# Designing a minibinder for a UTRA domain-containing protein

The target is a UTRA domain-containing protein from Propionibacteriales.

Target sequence: MDSHVLEAGHAPTPFTAAEIRDATRVGKSITRRVESAGAEPFLLISTYVECDDAGATLERSRRSLDGAPLGEPQVLKATWLDLQRHASFAAADTTIEPVRIETAIGPLDCLRYTVRDGGTDEIFWFATSLPGMPIQQLTRTDGQIVESVLVVDYTT

Starting binder sequence: GREIMYYEIIIPLSGRLKLLYLEVDKDDDSDEVSIKVYDENGHPMFTIIIPKSRYEAVKNDDEALRAFLVDLLEQATEAF

Computed backbone of the complex, before any changes:
Amino acid sequence: MDSHVLEAGHAPTPFTAAEIRDATRVGKSITRRVESAGAEPFLLISTYVECDDAGATLERSRRSLDGAPLGEPQVLKATWLDLQRHASFAAADTTIEPVRIETAIGPLDCLRYTVRDGGTDEIFWFATSLPGMPIQQLTRTDGQIVESVLVVDYTT
Amino acid sequence: GREIMYYEIIIPLSGRLKLLYLEVDKDDDSDEVSIKVYDENGHPMFTIIIPKSRYEAVKNDDEALRAFLVDLLEQATEAF
């Protein structure tokens, strides 16, 4: 039985390693629009190119909003447990609330994780029907949004 | 031969400094270099795979190498 709690004193993760694995196959591709204060927005495309019992390999590329490539693609490898652990936060710093939001890929029921660290909040929306990376993310420092990451395309 | 190099890198991310540990694994028989990334608690996060030529271009200049690694890490951790 896989646990949603990976470390003492941590909040449960939205998905277990097995849930992430079972929702992921080669060809899954997620496009996110990234906006950061003081920078040009861009698209971040993540495509799963290898998946096995231990983990996945992703190819990530960046494009300007006009479609031009930005820099070189990256190849990243992670175990399914590594991917689960990315959403493992100290419970004392974390608030979890169910919410339903409208997104570019439709309405989704999400768990919203608000993770506080001093004057900075990291806010993640994990769609319960789409185990894996958050479909929406905001970074807020001193009340100001300084970064947003929104899924704009999701192909399985 | 195979070489393994270790680095401690601090990156600025979202207004904070993040400490990451890197294990760079270079195999003379491969065209690729593996960079295993660990968080500040020593837990593995992911491995970045790059062409060996990109690493070789900077490996003999410590400042260029660290700037290269910082850039890779900032890109890989972006939107996490």
């Amino acid at each position: 039985m896989d646990s949603h709690v990976l470390e003492a004193g941590h909040a449960p993760t939205p998905f277990t390693a097995a849930e992430i694995r079972d929702a992921t196959r080669v060809g899954k591709s997620i496009t996110r629009r990234v906006e950061s204060a003081g920078a040009e927005p861009f698209l971040l495309i993540s495509t799963y190119v290898e998946c096995d019992d231990a983990g996945a390999t992703l190819e990530r590329s960046r494009r300007s909003l006009d479609g031009a490539p930005l820099g070189e693609p990256q190849v990243l490898k992670a175990t399914w447990l590594d991917l689960q652990r990315h959403a493992s936060f100290a419970a004392a710093d974390t608030t979890i609330e169910p919410v339903r939001i409208e997104t570019a890929i439709g309405p989704l029921d999400c768990l919203r994780y608000t993770v506080r660290d001093g004057g900075t909040d990291e806010i993640f929306w994990f769609a319960t029907s789409l185990p894996g990376m958050p479909i929406q993310q905001l970074t807020r420092t001193d009340g100001q949004i300084v970064e947003s990451v929104l899924v704009v395309d999701y192909t399985t | 031969g195979r070489e393994i190099m270790y680095y401690e890198i601090i990156i600025p991310l979202s207004g904070r400094l993040k400490l990451l540990y890197l294990e760079v694994d270079k195999d003379d028989d491969s065209d690729e270099v593996s960079i295993k990334v660990y968080d500040e608690n020593g837990h593995p996060m992911f491995t970045i795979i790059i062409p060996k030529s990109r690493y070789e271009a900077v490996k003999n200049d410590d400042e260029a190498l660290r700037a290269f690694l910082v850039d890779l890490l900032e890109q890989a951790t972006e939107a996490f």

All structures here are computed, so every effect on binding is a prediction, not a measurement.

## The edge strand and the second helix

What happens when the binder takes Pro44 to Phe and Ala76 to Ile? It is predicted to bind far more weakly. Both positions originally make backbone hydrogen bonds, to target Arg85 and Arg60 respectively, and both bonds disappear as the binder shifts. Phe44 rests on target Asp82 instead, while Ile76 only grazes Arg60. The starting design remains the parent, the best design so far, on which each trial builds.

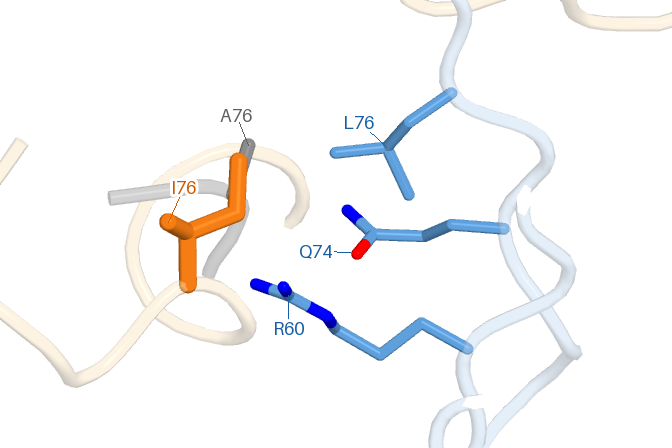
Ala76 to Ile near target Arg60, Gln74 and Leu76, with the old side chain gray, the new one orange and target residues blue. In every panel, a dashed line is a polar contact in that particular model; some don't hold up in repeat predictions, and the text doesn't count them.

How do Ile48 to Asn and Ala76 to Asn fare? The pair is far inferior by the score. Asn76 keeps the backbone bond to target Arg60 and adds another hydrogen bond. Asn48 still lies against target Leu76, but a polar amide is probably a poor substitute for isoleucine on that hydrophobic side chain.

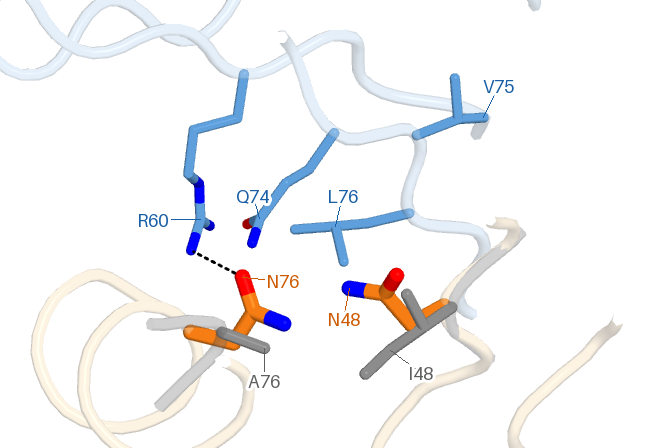
Ala76 to Asn and Ile48 to Asn, with target Arg60, Gln74, Val75 and Leu76.

What about Arg16 to Asn, Met45 to Glu and Thr47 to Gln? Predicted binding is worse. The two edge-strand positions keep their backbone bonds to target His86 and Lys77, and Glu45 adds a bond to His86. On the binder's second strand, however, position 16 trades a salt bridge with target Asp117 for an ordinary hydrogen bond, a plausible cost.

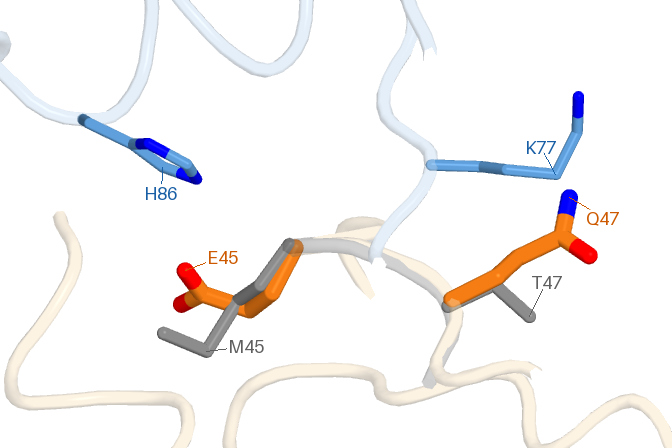
Met45 to Glu and Thr47 to Gln beside target Lys77 and His86.

What follows from Gln75 to Asn with Ala79 to Gly? Predicted binding stays about level, and the parent is retained. The shorter residues give up packing on target Arg62 and Val149, yet still hydrogen-bond to target Arg60, Arg62 and Arg32. That packing appears dispensable here.

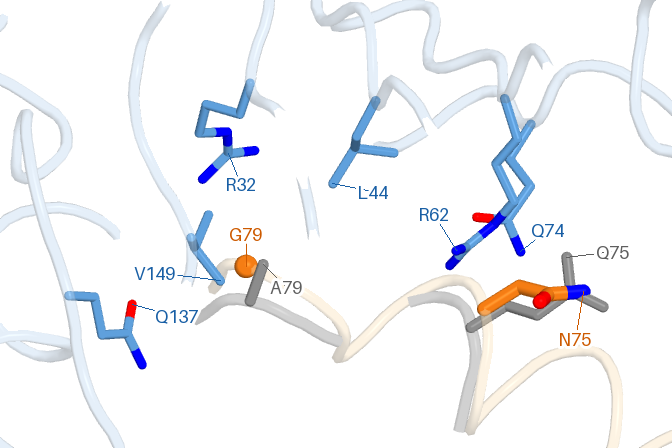
Gln75 to Asn and Ala79 to Gly, with target Arg32, Arg62 and Val149.

## The binder's loops and tail

How does the binder respond to Ser14 to Tyr, Phe46 to Asp and Glu78 to Asp? It is predicted to bind much worse. Tyr14 reaches target Glu122 and Phe124, and the salt bridge from position 78 moves from target Arg62 to Arg60. Asp46 puts a charge where an aromatic ring lightly touched the target, which may be costly, and binder Ile48 leaves target Leu76.

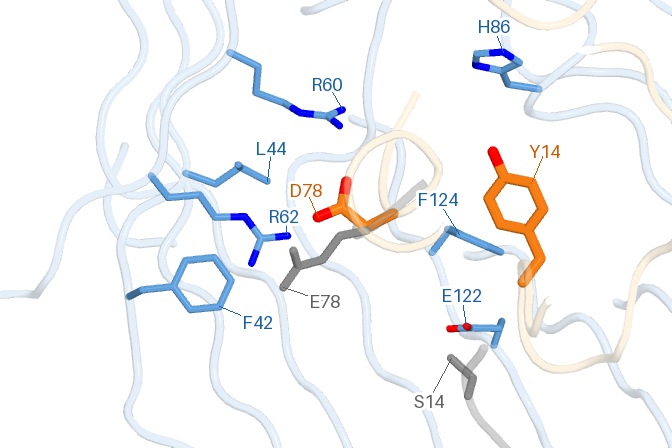
Glu78 to Asp and Ser14 to Tyr, with target Arg60, Arg62, Glu122 and Phe124.

What do Ser14 to Ile, Gln75 to Tyr and Ala79 to Val achieve? The score is essentially unchanged, so none is kept. Ile14 meets target Ser36 and Val146, Tyr75 lies on target Val34 and Phe42, and Val79 settles among target His86, Phe124 and Phe126. Lost hydrogen bonds to target Arg32, Arg60 and Arg62 may cancel this hydrophobic gain.

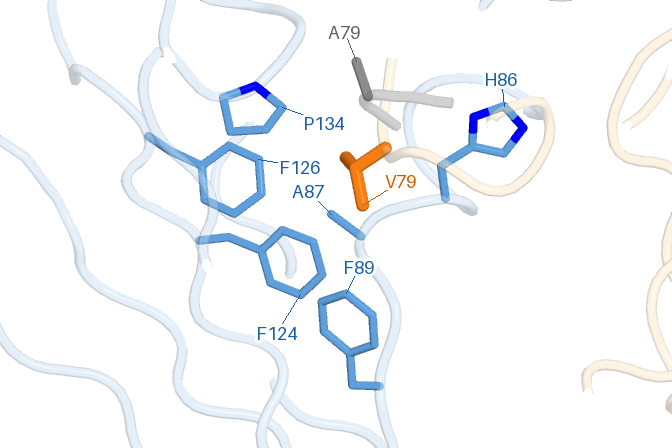
Ala79 to Val near target His86, Phe124 and Phe126, with the old binder laid onto the new pose.

Where do Ser14 to Glu, Pro44 to Thr and Leu72 to Phe lead? The variant is predicted to bind more weakly. Thr44 adds a hydrogen bond to target Asp82, but Glu14 brings negative charge close to target Glu122, and Phe72 exchanges a backbone bond to target Gln74 for packing. Repulsion and the missing bond could both contribute.

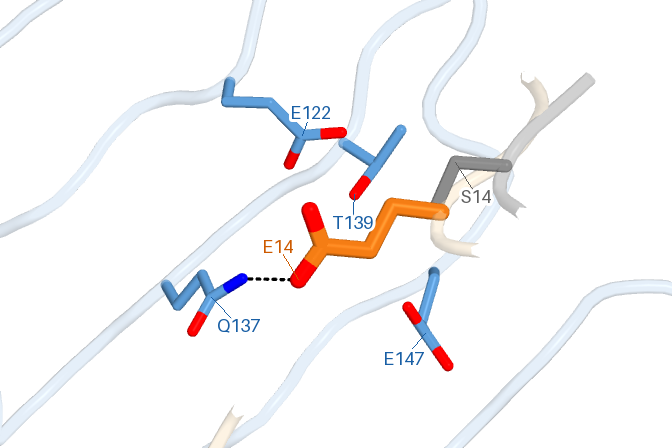
Ser14 to Glu beside target Glu122, Thr139 and Glu147.

What is the effect of Met45 to Thr, Ala76 to Leu and Phe80 to Glu? This combination is inferior by the score. Thr45 preserves the backbone bond to target His86. Glu80 leaves that histidine to form salt bridges with target Arg32 and Arg60, while Leu76 in the binder loses its backbone bond to Arg60. The new charge pairs apparently fail to compensate.

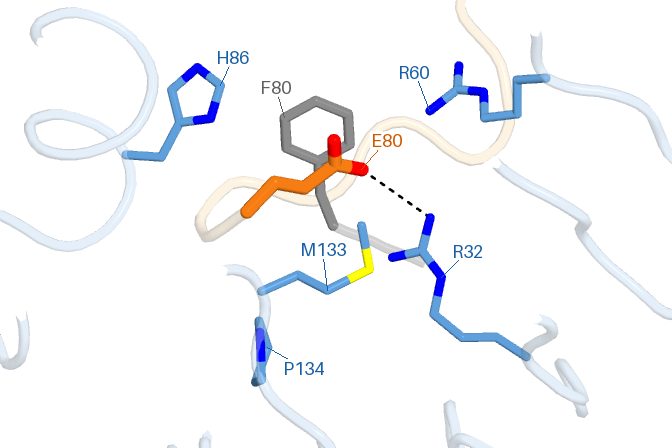
Phe80 to Glu with target Arg32, Arg60 and His86, the old binder laid onto the new pose.

How do Phe46 to Leu and Glu78 to Lys compare with the parent? They are predicted to bind about equally well and are not adopted. Leu46, like the phenylalanine, only brushes the target. Glu78 pairs with target Arg62 but sits near target Glu147, whereas Lys78 pairs with Glu147. Either charge probably finds both a partner and an opponent here.

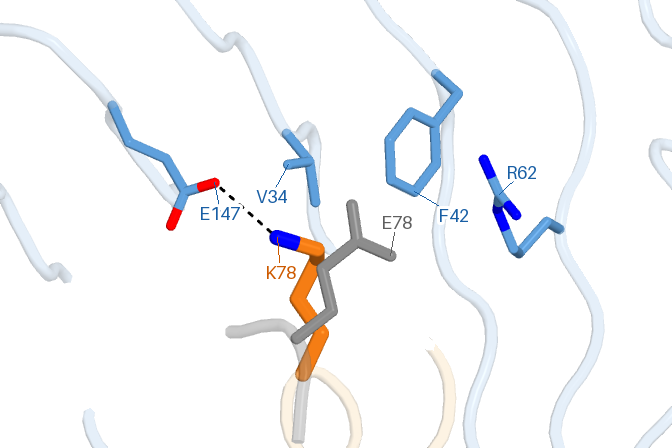
Glu78 to Lys near target Arg62 and Glu147.

What comes of Arg54 to Asn with Ala76 to Glu? Binding is predicted to be worse. Position 54, in the first helix, loses a faint contact with target Glu72. Glu76 keeps the backbone bond to target Arg60 without gaining a salt bridge, and binder Ile48 comes off target Leu76, which may explain part of the decline.

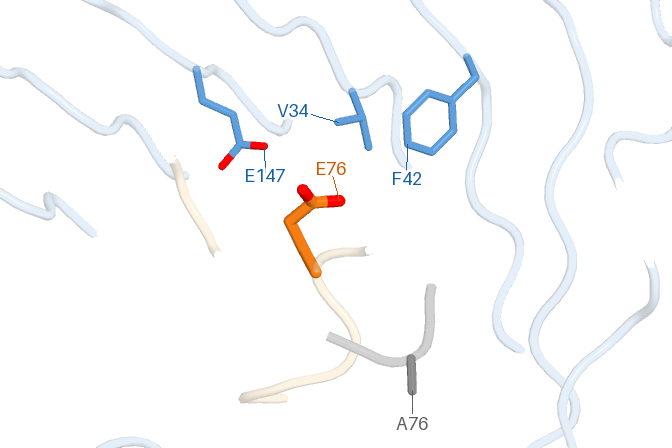
Ala76 to Glu with target Val34, Phe42 and Glu147, the old binder laid onto the new pose.

What if Phe46 to Leu is paired with Glu78 to His? The design is predicted to bind more tightly and becomes the parent. His78 gives up the salt bridge to target Arg62, but packs against and hydrogen-bonds to target Glu147, while its backbone bonds to target Arg60. Since the Lys78 trial also had Leu46, histidine makes the difference between them. A largely neutral ring may suit this patch of mixed charge.

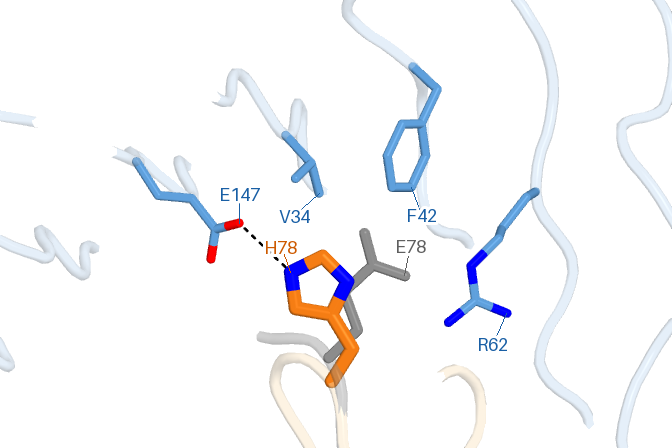
Glu78 to His, with target Val34, Phe42, Arg62 and Glu147.

How do Gln75 to Trp, Ala76 to Thr and His78 to Tyr perform? They are inferior to the new parent by the score. Tyr78 retains the bond to target Glu147 and spreads over target Val34, Leu44 and Val149. However, Trp75 loses a backbone bond to target Arg62, and Thr76 makes no lasting contact. Extra packing seems not to repay the lost bonds.

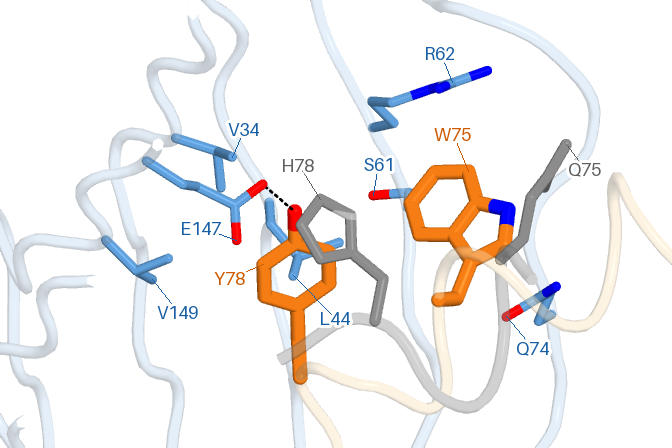
His78 to Tyr and Gln75 to Trp, with target Val34, Leu44, Arg62 and Glu147.

What results from Pro12 to Glu, Asp28 to Pro and Phe80 to Met? This variant is predicted to bind better, and all three replacements pass into the parent. Positions 12 and 28 have no steady target contact before or after. Met80 keeps only target His86 from the phenylalanine's broader hydrophobic footprint. Elsewhere, binder Arg16 gains a hydrogen bond to target Thr120, and binder Ala76 one to target Gln74. The contacts do not reveal which replacement is responsible.

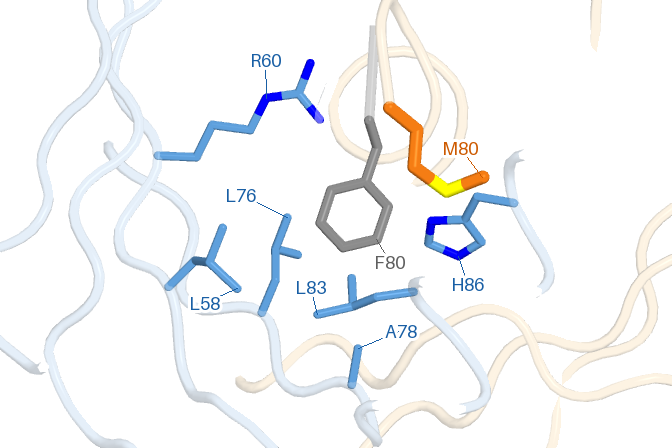
Phe80 to Met among target Leu58, Leu76, Ala78, Leu83 and His86.

## The helix face and the rim of the interface

What do Leu13 to Gln, Ile49 to Val and Gln75 to Asn do? Predicted binding hardly moves, and the parent stands. Position 13 stays clear of the target, and Val49 preserves both the backbone pairing with target Val75 and the packing on Val75 and target Lys77. Asn75 bonds to target Arg60 instead of Arg62.

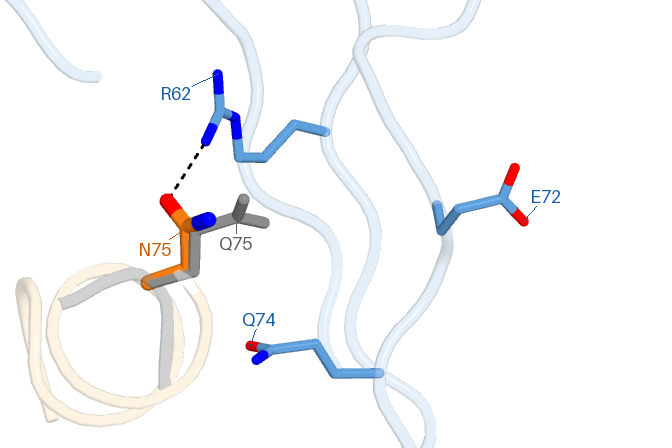
Gln75 to Asn near target Arg62, Glu72 and Gln74.

And Lys52 to Arg together with Gln75 to Asn? The score is about the same, so neither is kept. Position 52 has no lasting target contact with either side chain. Asn75 makes backbone bonds to target Arg60 and Arg62, perhaps offsetting the bond that binder Ala76 loses to Arg60.

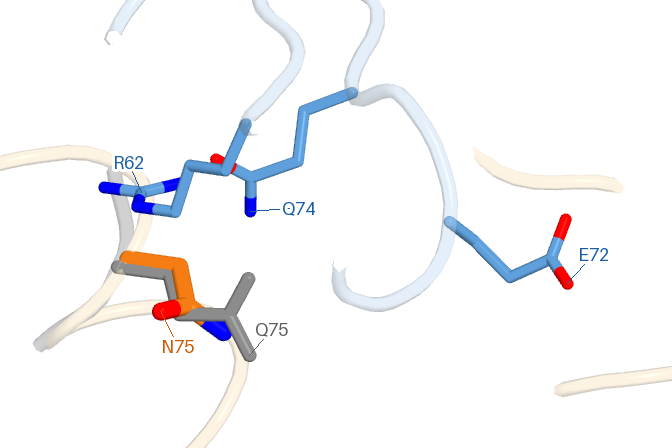
Gln75 to Asn, with target Arg62, Glu72 and Gln74.

What is the outcome of Ser14 to Asn, Arg16 to Asn and Ala76 to Tyr? The binder is predicted to bind more weakly. Asn14 moves from target Thr139 to Glu122, and Asn16 forfeits the salt bridge to target Asp117, although binder Lys18 supplies one. Tyr76 packs on target Gln74 and Leu76, possibly crowding its neighbors, since binder Leu72 and Ile48 lose their contacts with those residues.

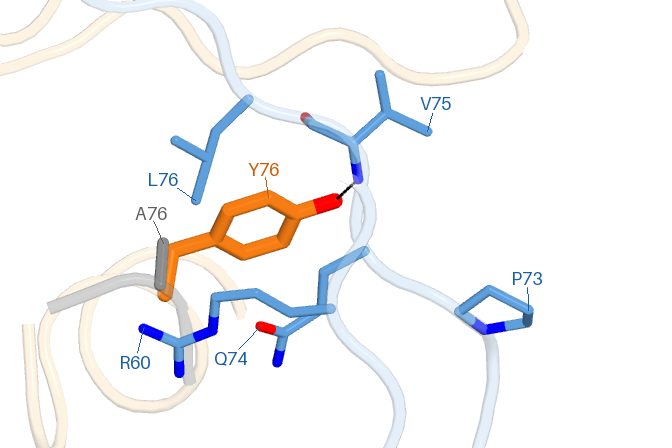
Ala76 to Tyr beside target Arg60, Gln74, Val75 and Leu76.

How about Ser14 to Ala with His43 to Arg? No real change in binding is predicted, and the parent stays. Ala14 has less contact with target Thr139, while Arg43 keeps the packing on target Arg85 and adds a salt bridge to target Glu7. A charge pair between loops may be worth little when water competes.

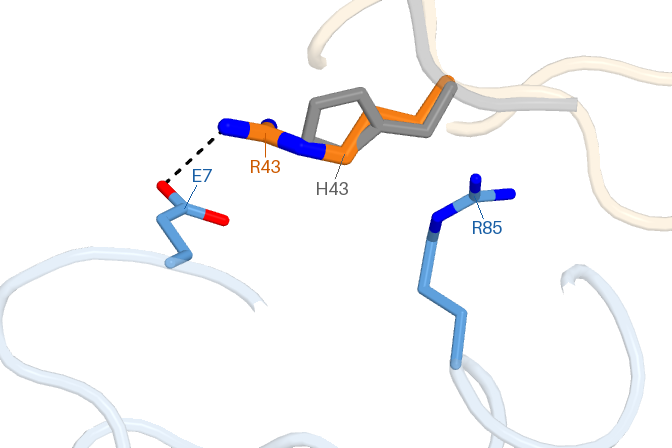
His43 to Arg with target Glu7 and Arg85.

What happens with Ser14 to Arg, Ala76 to Ser and Ala79 to Ile? The result is inferior by the score. Arg14 forms a salt bridge with target Glu122, Ser76 still bonds to target Arg60 and Gln74, and Ile79 moves from target Val149 toward His86 and Phe124. Binder Gln75 loses its backbone bond to target Arg62 and binder His78 its packing on target Glu147, suggesting a less well seated tail.

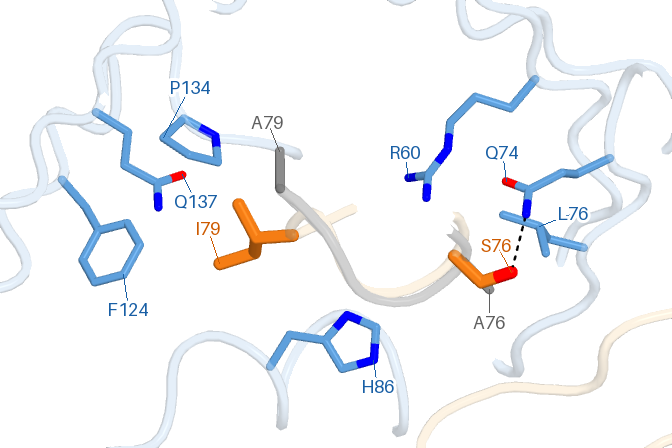
Ala79 to Ile and Ala76 to Ser, with target Arg60, Gln74, His86 and Phe124.

How does Ile49 to Val fare alongside Lys52 to Arg? The variant is predicted to bind much like the parent, which is retained. Val49 reproduces the isoleucine's contacts with target Val75 and Lys77, as suits another branched, strand-favoring residue, and Arg52 stays off the target.

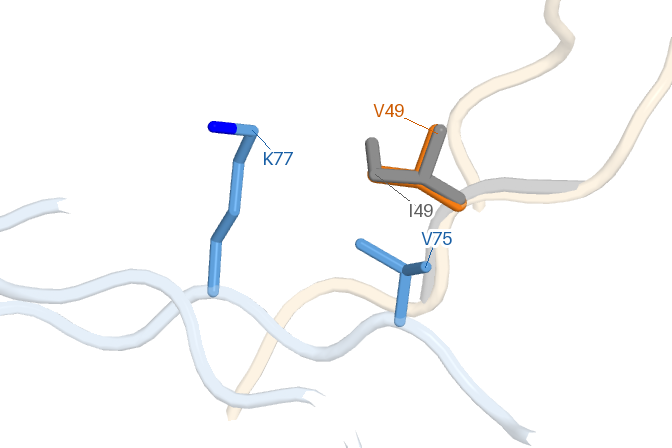
Ile49 to Val against target Val75 and Lys77.

## The whole interface

The best design carries Pro12 to Glu, Asp28 to Pro, Phe46 to Leu, Glu78 to His and Phe80 to Met. It is predicted to bind far more tightly than the starting design, with a confidently modeled interface.

Final binder sequence: GREIMYYEIIIELSGRLKLLYLEVDKDPDSDEVSIKVYDENGHPMLTIIIPKSRYEAVKNDDEALRAFLVDLLEQATHAM

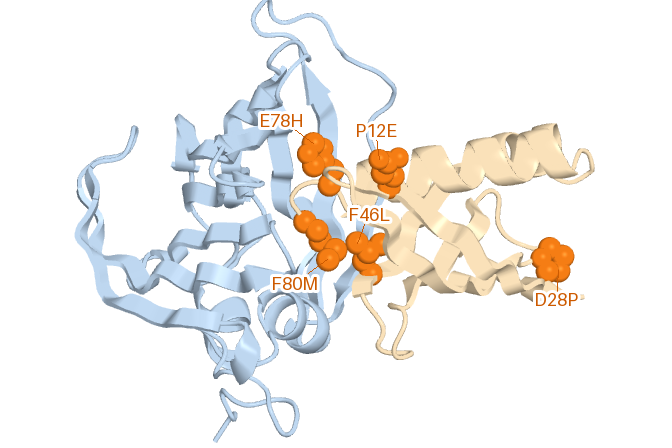
The final complex, with the target pale blue, the binder pale orange and side chains that differ from the start as orange spheres.

The predictions favor a binder held by backbone hydrogen bonds. Binder Pro44 and Met45 engage target Arg85 and His86, while Thr47 and Ile49 pair with the target strand at Lys77 and Val75. Hydrophobic side chains suit this edge: Ile at 48 against target Leu76, Ile or Val at 49, and Leu or Phe at 46.

In the second helix and tail, they favor Leu72 and a small Ala76 bonding to target Gln74 and Arg60, Gln or Asn at 75 beside target Arg62, His78 against target Glu147, Ala79 by target Arg32 and Met80 on target His86. On the second strand, they favor Arg16 paired with target Asp117, with Ser or Ala nearby at 14.

Every trial that replaces binder Ala76, Pro44 or Arg16, or presses position 14 against target Glu122, is predicted to bind worse, though each includes other replacements. The predictions therefore lean against those changes, against Asp at 46 or Asn at 48, and against added bulk or charge that costs existing backbone bonds.